The target was Protein TAPETUM DETERMINANT 1-like, from Pentapetalae.

Target sequence: MISPSLAGASSKNYSHNESNNRSTTAEQQWKSQINRKLLVHGACTHRDISILQSRDTTSGIPQYIVQIVNTCEAGCAPSEVHVHCGWFASARIVNPRTFRRLSYDDCLVNGGKPLKTCQIIRFTYSNSFMYPLKFKSAKFC

Starting binder sequence: GEEEIDLEEFEKKNPEFFKALDENLPPELEGMKPVIKKIDYDGEIVYALVFTDDKGLKLYLQTEQN

Backbone model:
């Protein structure tokens, strides 16, 4: 049975005549929505901080490669970025300017310095356990 | 560079950290007796508990800095 949603290609054809009246309103709304997103992207949000982990193929104690990326395109860069880290411990000391434990379940990224657009914070830790590193907080201008 | 320091003296200066650790000790660290080290990582000073297992493998748990 064809879905009555008509959300597929039929919506394009169905919208042609309404598009003339709605293209003026919808185009203005669409441009206004884009302009609002650009203005909001002048203020970075938590959605712009990505945390990725992968396990390195190794023998012995597992090693994990962590990448923390700011994908915000505009505005002042987020600073004082904190992640949930439990009782973070590693067989290899991680550079504290890159990633360091402050207290239980609170680890500081980049020494609290702003993460520039598309800046990648990368480090490796070693443990038999992979920490579910998740965004906790940051200062968004 | 790593320098072992007096655990009892450090514990007196950092009671909140050790209280939190005792209350929520990760199971993988149970029964391990740590030493406390002052670590100079390229000019950045870090204090860490170093837990050593029966095989000599070490885990570094950074403490709260004061």
């Amino acid at each position: 049975m064809i879905s009555p949603s008509l959300a597929g290609a039929s919506s394009k054809n169905y919208s042609h005549n309404e598009s003339n009246n709605r293209s003026t309103t919808a185009e203005q709304q669409w441009k206004s929505q884009i302009n609002r997103k650009l203005l909001v992207h002048g203020a970075c949000t938590h959605r712009d901080i990505s945390i990725l982990q992968s396990r390195d193929t190794t023998s012995g104690i597992p090693q994990y490669i962590v990448q923390i990326v700011n994908t915000c395109e505009a505005g002042c860069a987020p600073s004082e970025v904190h992640v949930h880290c439990g009782w973070f411990a590693s067989a290899r000391i991680v550079n504290p300017r890159t990633f360091r434990r402050l207290s239980y379940d609170d680890c500081l990224v980049n020494g609290g310095k702003p993460l520039k657009t598309c800046q990648i914070i990368r480090f490796t830790y070693s443990n038999s356990f992979m920490y579910p590193l998740k965004f906790k907080s940051a200062k968004f201008c | 560079g790593e320098e072992e320091i007096d655990l009892e003296e450090f514990e007196k200066k950092n009671p909140e950290f050790f209280k939190a650790l005792d209350e929520n000790l990760p199971p993988e660290l149970e029964g391990m007796k740590p030493v406390i080290k002052k670590i100079d990582y390229d000019g950045e000073i870090v204090y860490a508990l170093v837990f050593t297992d029966d095989k000599g493998l070490k885990l570094y748990l950074q403490t709260e800095q004061n």

Every structure and binding outcome here came from computational prediction, and none was measured.

## Candidate 1: position 57

The first candidate had valine in place of Leu57, which rested against the target's Ile61 from the binder's fourth strand. The predicted effect on binding was a wash, and leucine stayed. Valine still reached Ile61, so the shorter hydrophobic side chain apparently sufficed.

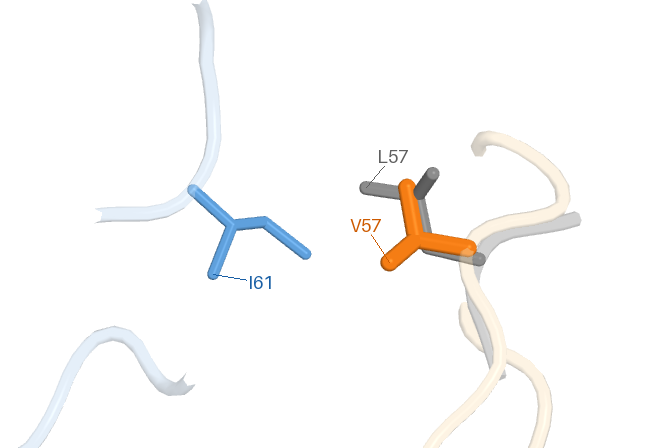
Valine in place of Leu57 near Ile61, with the old side chain gray, the new one orange and target residues blue. Here and below, any dashes link polar atoms that lie close in one sampled model; only those that persist from model to model count as bonds in the text.

## Candidate 2: position 59

Next came tyrosine in place of Leu59, a fourth-strand residue lying against the target's Ser90 and Ala91. I read the prediction as a large loss in affinity, and leucine was retained. The binder could no longer be placed reliably, perhaps because the ring crowded this close approach to the target's loop.

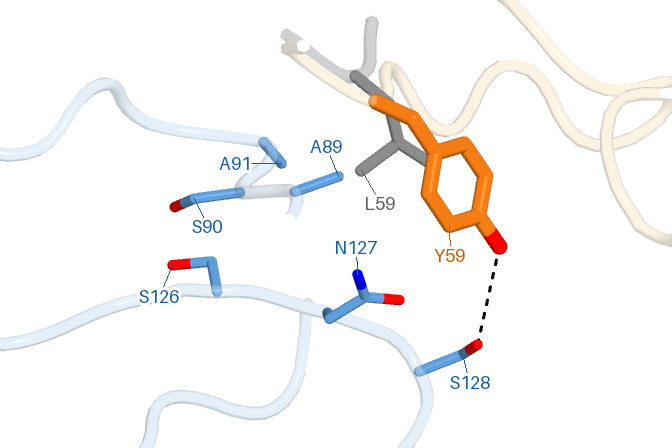
Tyrosine in place of Leu59, with target residues Ser90, Ala91 and Asn127.

## Candidate 3: position 62

This candidate had glutamate in place of Gln62, a fourth-strand residue hydrogen-bonded to the target's Arg101 through its own backbone and to that arginine's backbone. Versus the best design so far, it was predicted to bind better and was carried forward. Glutamate kept those bonds and settled against the target's Ile93, Arg100 and Arg101, while binder Gln65 gained a backbone hydrogen bond with target Leu102. Negative charge may have suited the arginines, although no salt bridge appeared.

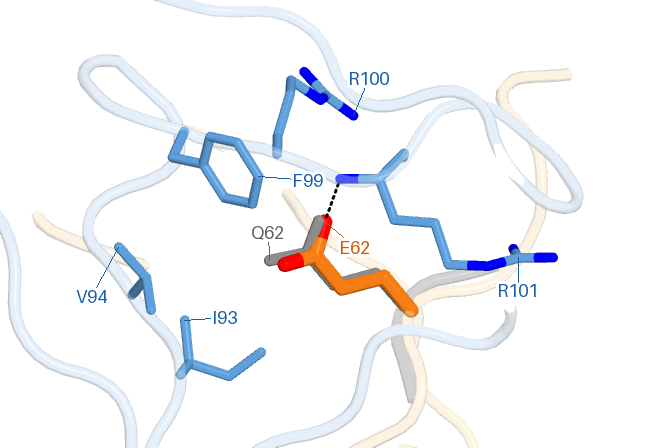
Glutamate in place of Gln62, with target residues Ile93, Arg100 and Arg101.

## Candidate 4: position 48

Isoleucine went in place of Ala48, a third-strand residue without lasting target contact. The computed effect on binding was a large reduction, so alanine remained. No dependable complex emerged, and the contacts did not explain why; the branched side chain may have disturbed the binder's own packing.

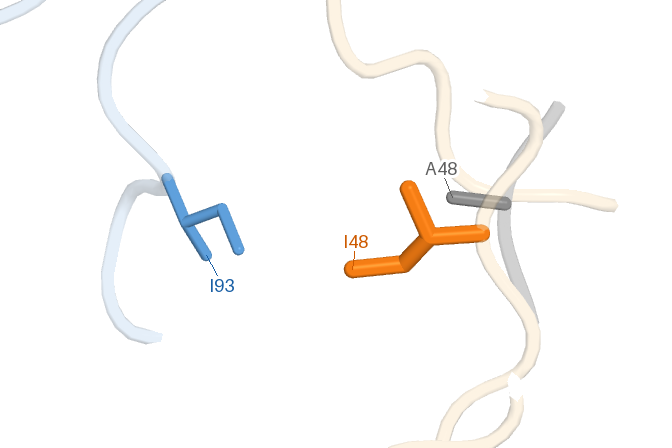
Isoleucine in place of Ala48, with target residue Ile93.

## Candidate 5: position 59

Tyrosine in place of Leu59 was tried on the design carrying Glu62, where leucine met the target's Ser90, Ala91 and Asn127. The prediction was a severe impairment, and the substitution was dropped. The binder's placement was again uncertain, consistent with too little room for the ring.

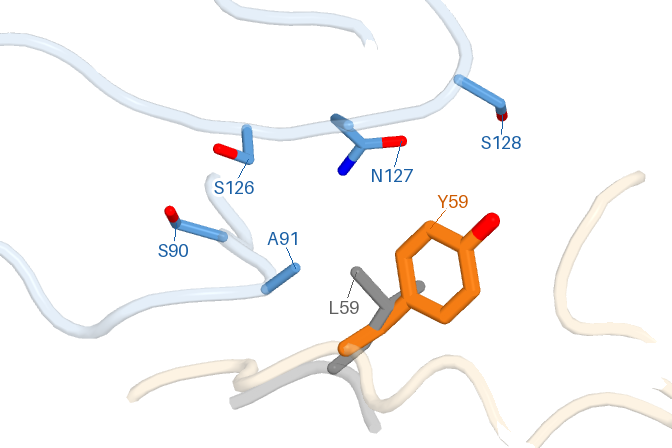
Tyrosine in place of Leu59, with target residues Ser90, Ala91 and Asn127.

## Candidate 6: position 17

In the binder's second helix, tyrosine went in place of Phe17, which leaned on the target's Trp87. My reading was a predicted loss in affinity, so phenylalanine stayed. Tyrosine only grazed the target's Trp87 and Arg101. Its hydroxyl, which is costly to bury without a partner, may have kept the ring from seating.

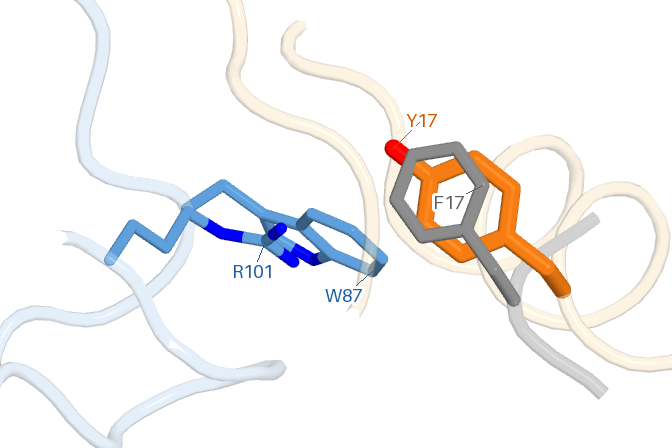
Tyrosine in place of Phe17, with target residues Trp87 and Arg101.

## Candidate 7: position 58

This candidate had tyrosine in place of Lys58, a fourth-strand residue that just brushed the target's Ser90 and Ala91. Against the best design so far, it was predicted to bind far worse and was set aside. The model found no trustworthy arrangement of the chains, a result that lysine's faint contacts did not explain.

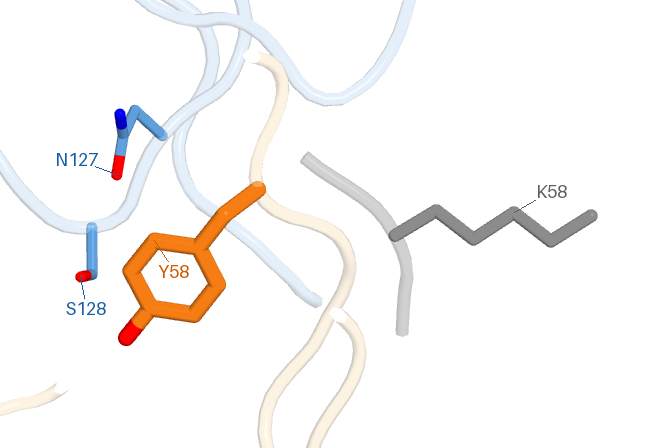
Tyrosine in place of Lys58, laid onto the earlier design's pose, with target residues Asn127 and Ser128.

## Candidate 8: position 44

Lysine went in place of Glu44, which lay against the target's Pro96 and Arg97 from the third strand and formed salt bridges with Arg97 and Arg100. The effect on predicted binding was a steep reduction, and glutamate was kept. The complex became ill-defined, most likely because reversing the charge turned attraction to the arginines into repulsion.

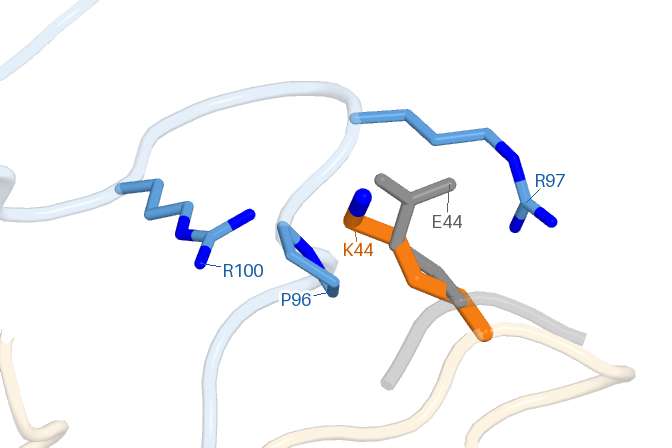
Lysine in place of Glu44, with target residues Pro96, Arg97 and Arg100.

## Candidate 9: position 64

Near the binder's C-terminus, proline went in place of Glu64, a loop residue touching the target's Ser103. The computed verdict was an improvement, and this became the best design so far. Proline met the target's Leu102 and binder Phe17 reached target Arg101, although binder Gln65 lost its backbone bond to Leu102. Proline may have stiffened the tail while offering the leucine a nonpolar surface.

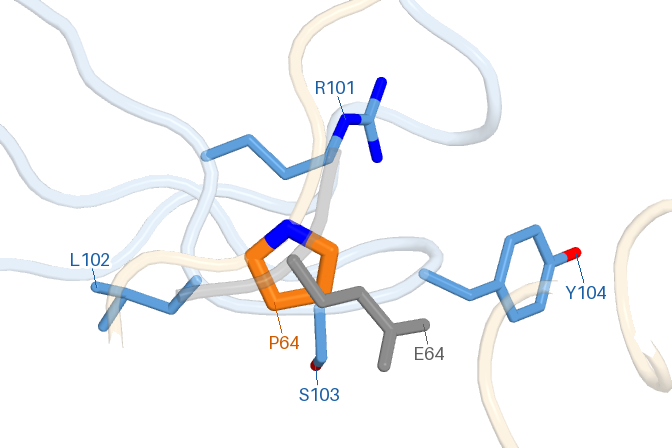
Proline in place of Glu64, with target residues Arg101, Leu102 and Ser103.

## Candidate 10: position 41

This candidate had arginine in place of Tyr41, a second-strand residue covering the target's Ile93, Asn95 and Pro96. I took the prediction as a major loss in affinity, and tyrosine remained. No reliable docking was found. The substitution probably cost a flat packing surface while bringing positive charge near the target's Arg97.

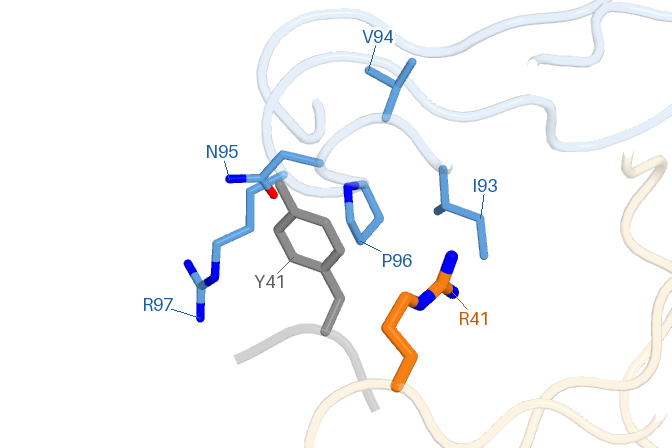
Arginine in place of Tyr41, with target residues Ile93, Asn95, Pro96 and Arg97.

## Candidate 11: position 62

Phenylalanine went in place of Glu62, the binder's hydrogen-bonding partner for target Arg101. Compared with the best design so far, it was predicted to bind much worse and was discarded. The binder's position became uncertain. Unlike glutamate or glutamine, phenylalanine has no side-chain group to bond with the target's backbone, which may explain the loss.

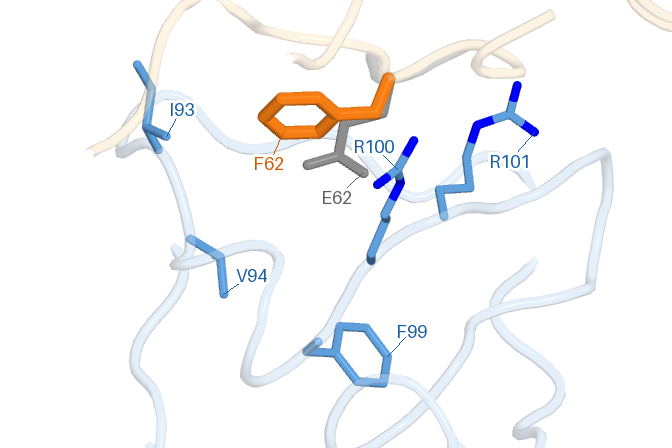
Phenylalanine in place of Glu62, with target residues Ile93, Arg100 and Arg101.

## Candidate 12: position 28

In a binder loop, phenylalanine went in place of Glu28, which only skimmed the target's Phe129 and Tyr131. The modelled effect on binding was an improvement, and the substitution was carried forward. The ring nestled against the target's Ala89, Phe129 and Tyr131, plausibly covering an aromatic patch that a carboxylate had suited poorly.

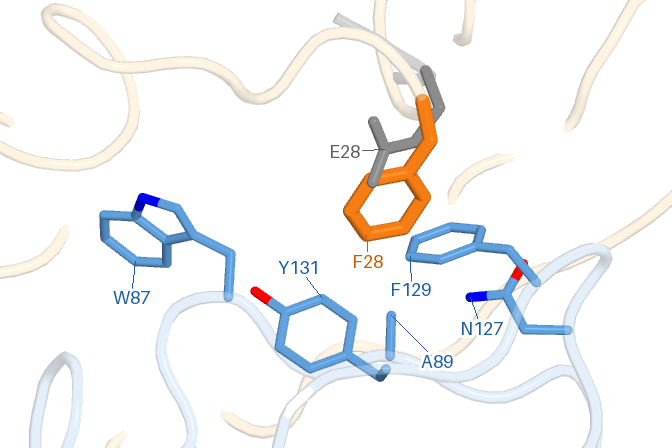
Phenylalanine in place of Glu28, with target residues Ala89, Phe129 and Tyr131.

## Candidate 13: position 46

This candidate had isoleucine in place of Val46, which contacted the target's Ile93 and Pro96 from the third strand. It was a wash in the prediction, so valine stayed. Isoleucine held Pro96 but not Ile93, suggesting that its extra carbon added no useful packing.

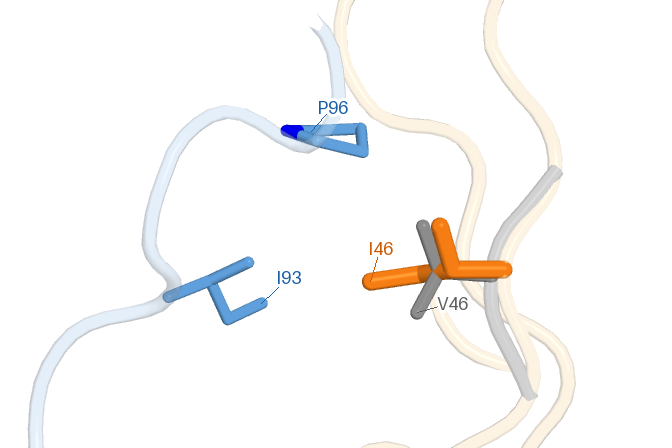
Isoleucine in place of Val46, with target residues Ile93 and Pro96.

## Candidate 14: position 59

Tyrosine in place of Leu59 returned, now alongside Pro64 and Phe28, with leucine lying against the target's Ser90 and Ala91. I read this as a predicted drop in affinity, and leucine was again kept. Tyrosine contacted the target's Asn127 instead of Ser90 and Ala91, as though the ring could not fit where leucine had sat.

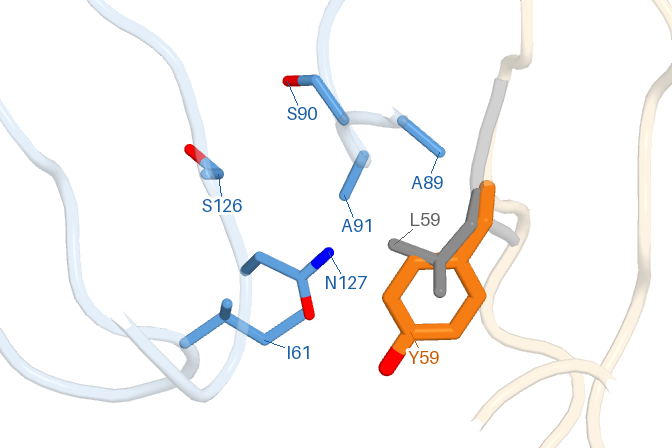
Tyrosine in place of Leu59, with target residues Ser90, Ala91 and Asn127.

## Candidate 15: position 58

Proline went in place of Lys58, whose contact with the target's Ser90 and Ala91 was marginal. Relative to the best design so far, it was predicted to bind far worse and was not adopted. Proline scarcely reached Ala91. Binder Phe28 lost the target's Phe129 and Tyr131, binder Leu59 traded Ala91 for Ala89, and binder Ile45 gained a backbone hydrogen bond to target Arg100. With tyrosine also unfavorable here, lysine may have supported the local structure, which proline's constrained backbone could distort.

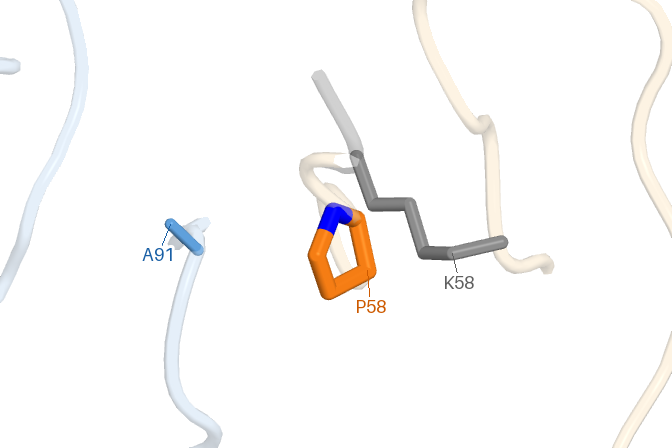
Proline in place of Lys58, with target residue Ala91.

## Candidate 16: position 29

This candidate had phenylalanine in place of Leu29, a loop residue with no persistent target contact. The predicted effect on binding was a reduction, so leucine remained. The new ring only brushed the target's Ala89, while binder Phe28 lost Ala89 and Tyr131 and binder Pro64 lost its contact with target Ser103. The added bulk may have displaced the neighboring Phe28.

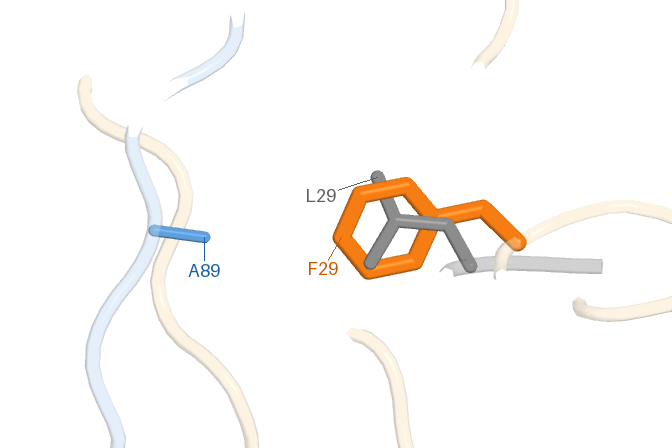
Phenylalanine in place of Leu29, with target residue Ala89.

## Candidate 17: position 17

Leucine went in place of Phe17, which by then touched the target's Trp87, Arg101, Ser103 and Tyr104. The computed result was a large impairment, and phenylalanine was retained. Leucine made no stable contact, and binder Leu61 lost the target's Ala89. Together with the tyrosine result, this suggested a site needing an aromatic ring without a polar tip.

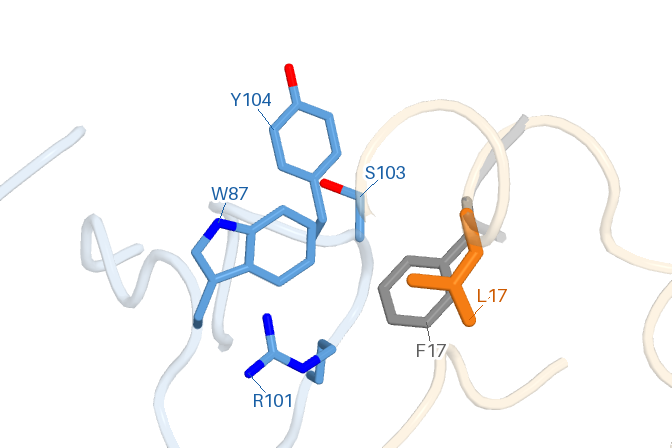
Leucine in place of Phe17, with target residues Trp87, Arg101, Ser103 and Tyr104.

## Candidate 18: position 62

Glutamine in place of Glu62 restored the original residue where glutamate had been hydrogen-bonding to the target's Arg101. I saw no real difference in predicted affinity, and glutamate stayed. Glutamine bonded to the backbone of the target's Val94, Phe99 and Arg101 and kept its own backbone bond to Arg101. Binder Tyr41 gained a backbone bond to target Arg97, and binder Gln65 met target Arg100. These additions may have offset the missing charge, so glutamate's earlier advantage seemed to depend on context.

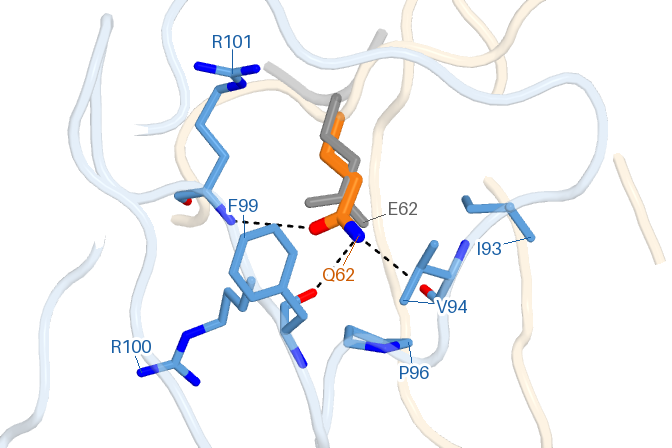
Glutamine in place of Glu62, with target residues Val94, Phe99 and Arg101.

## Candidate 19: position 61

This candidate had isoleucine in place of the binder's Leu61, a fourth-strand residue resting on the target's Trp87 and Ala89. Versus the best design so far, it was predicted to bind worse, and leucine was kept. Isoleucine retained both partners, while binder Ala20 gained target Tyr104 and binder Tyr41 gained target Val94. The contacts therefore did not explain the loss, though branching nearer the backbone may have fitted less well.

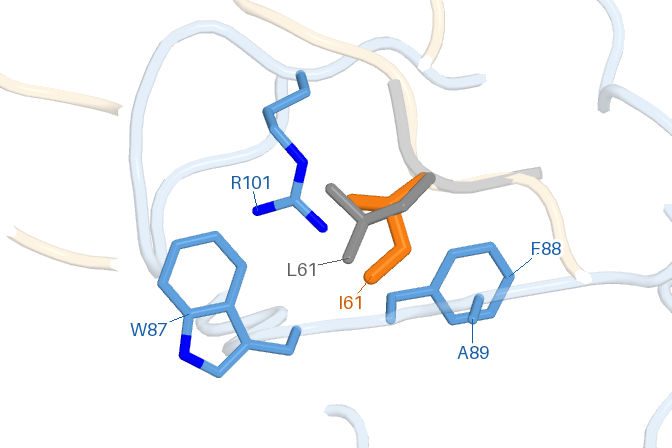
Isoleucine in place of Leu61, with target residues Trp87 and Ala89.

## The resulting design

The best design overall was candidate 12, which combined Phe28, Glu62 and Pro64. It had a confidently modelled interface and was predicted to bind far better than the starting design.

Final binder sequence: GEEEIDLEEFEKKNPEFFKALDENLPPFLEGMKPVIKKIDYDGEIVYALVFTDDKGLKLYLETPQN

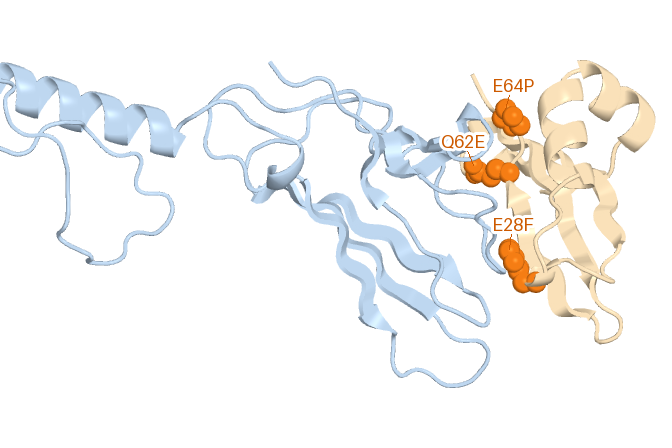
The whole final complex, with the target pale blue, the binder pale orange and side chains that differ from the start as orange spheres.

## What the target wanted

The predictions favored nonpolar cover for the target's Trp87, supplied by binder Phe17, Ala20, Leu21, Pro26 and Leu61, and phenylalanine at binder position 28 for the target's Phe129 and Tyr131. They favored leucine at position 59 against target Ser90 and Ala91, beside the backbone hydrogen bond from binder Tyr60 to Ser90. Binder Ile39, Tyr41 and Val46 covered the target's Ile93 to Pro96 stretch, and Pro64 suited target Leu102 and Ser103.

Facing the target's arginines, the predictions favored glutamate at position 44 and a hydrogen-bonding side chain, glutamate or glutamine, at 62. Conservative hydrophobic swaps were tolerated at 46 and 57, but not at 17 or 61. The changes to avoid, by these predictions, were positive charge at 41 or 44, greater bulk at 29, 48 or 59, phenylalanine at 62, and tyrosine or proline at 58.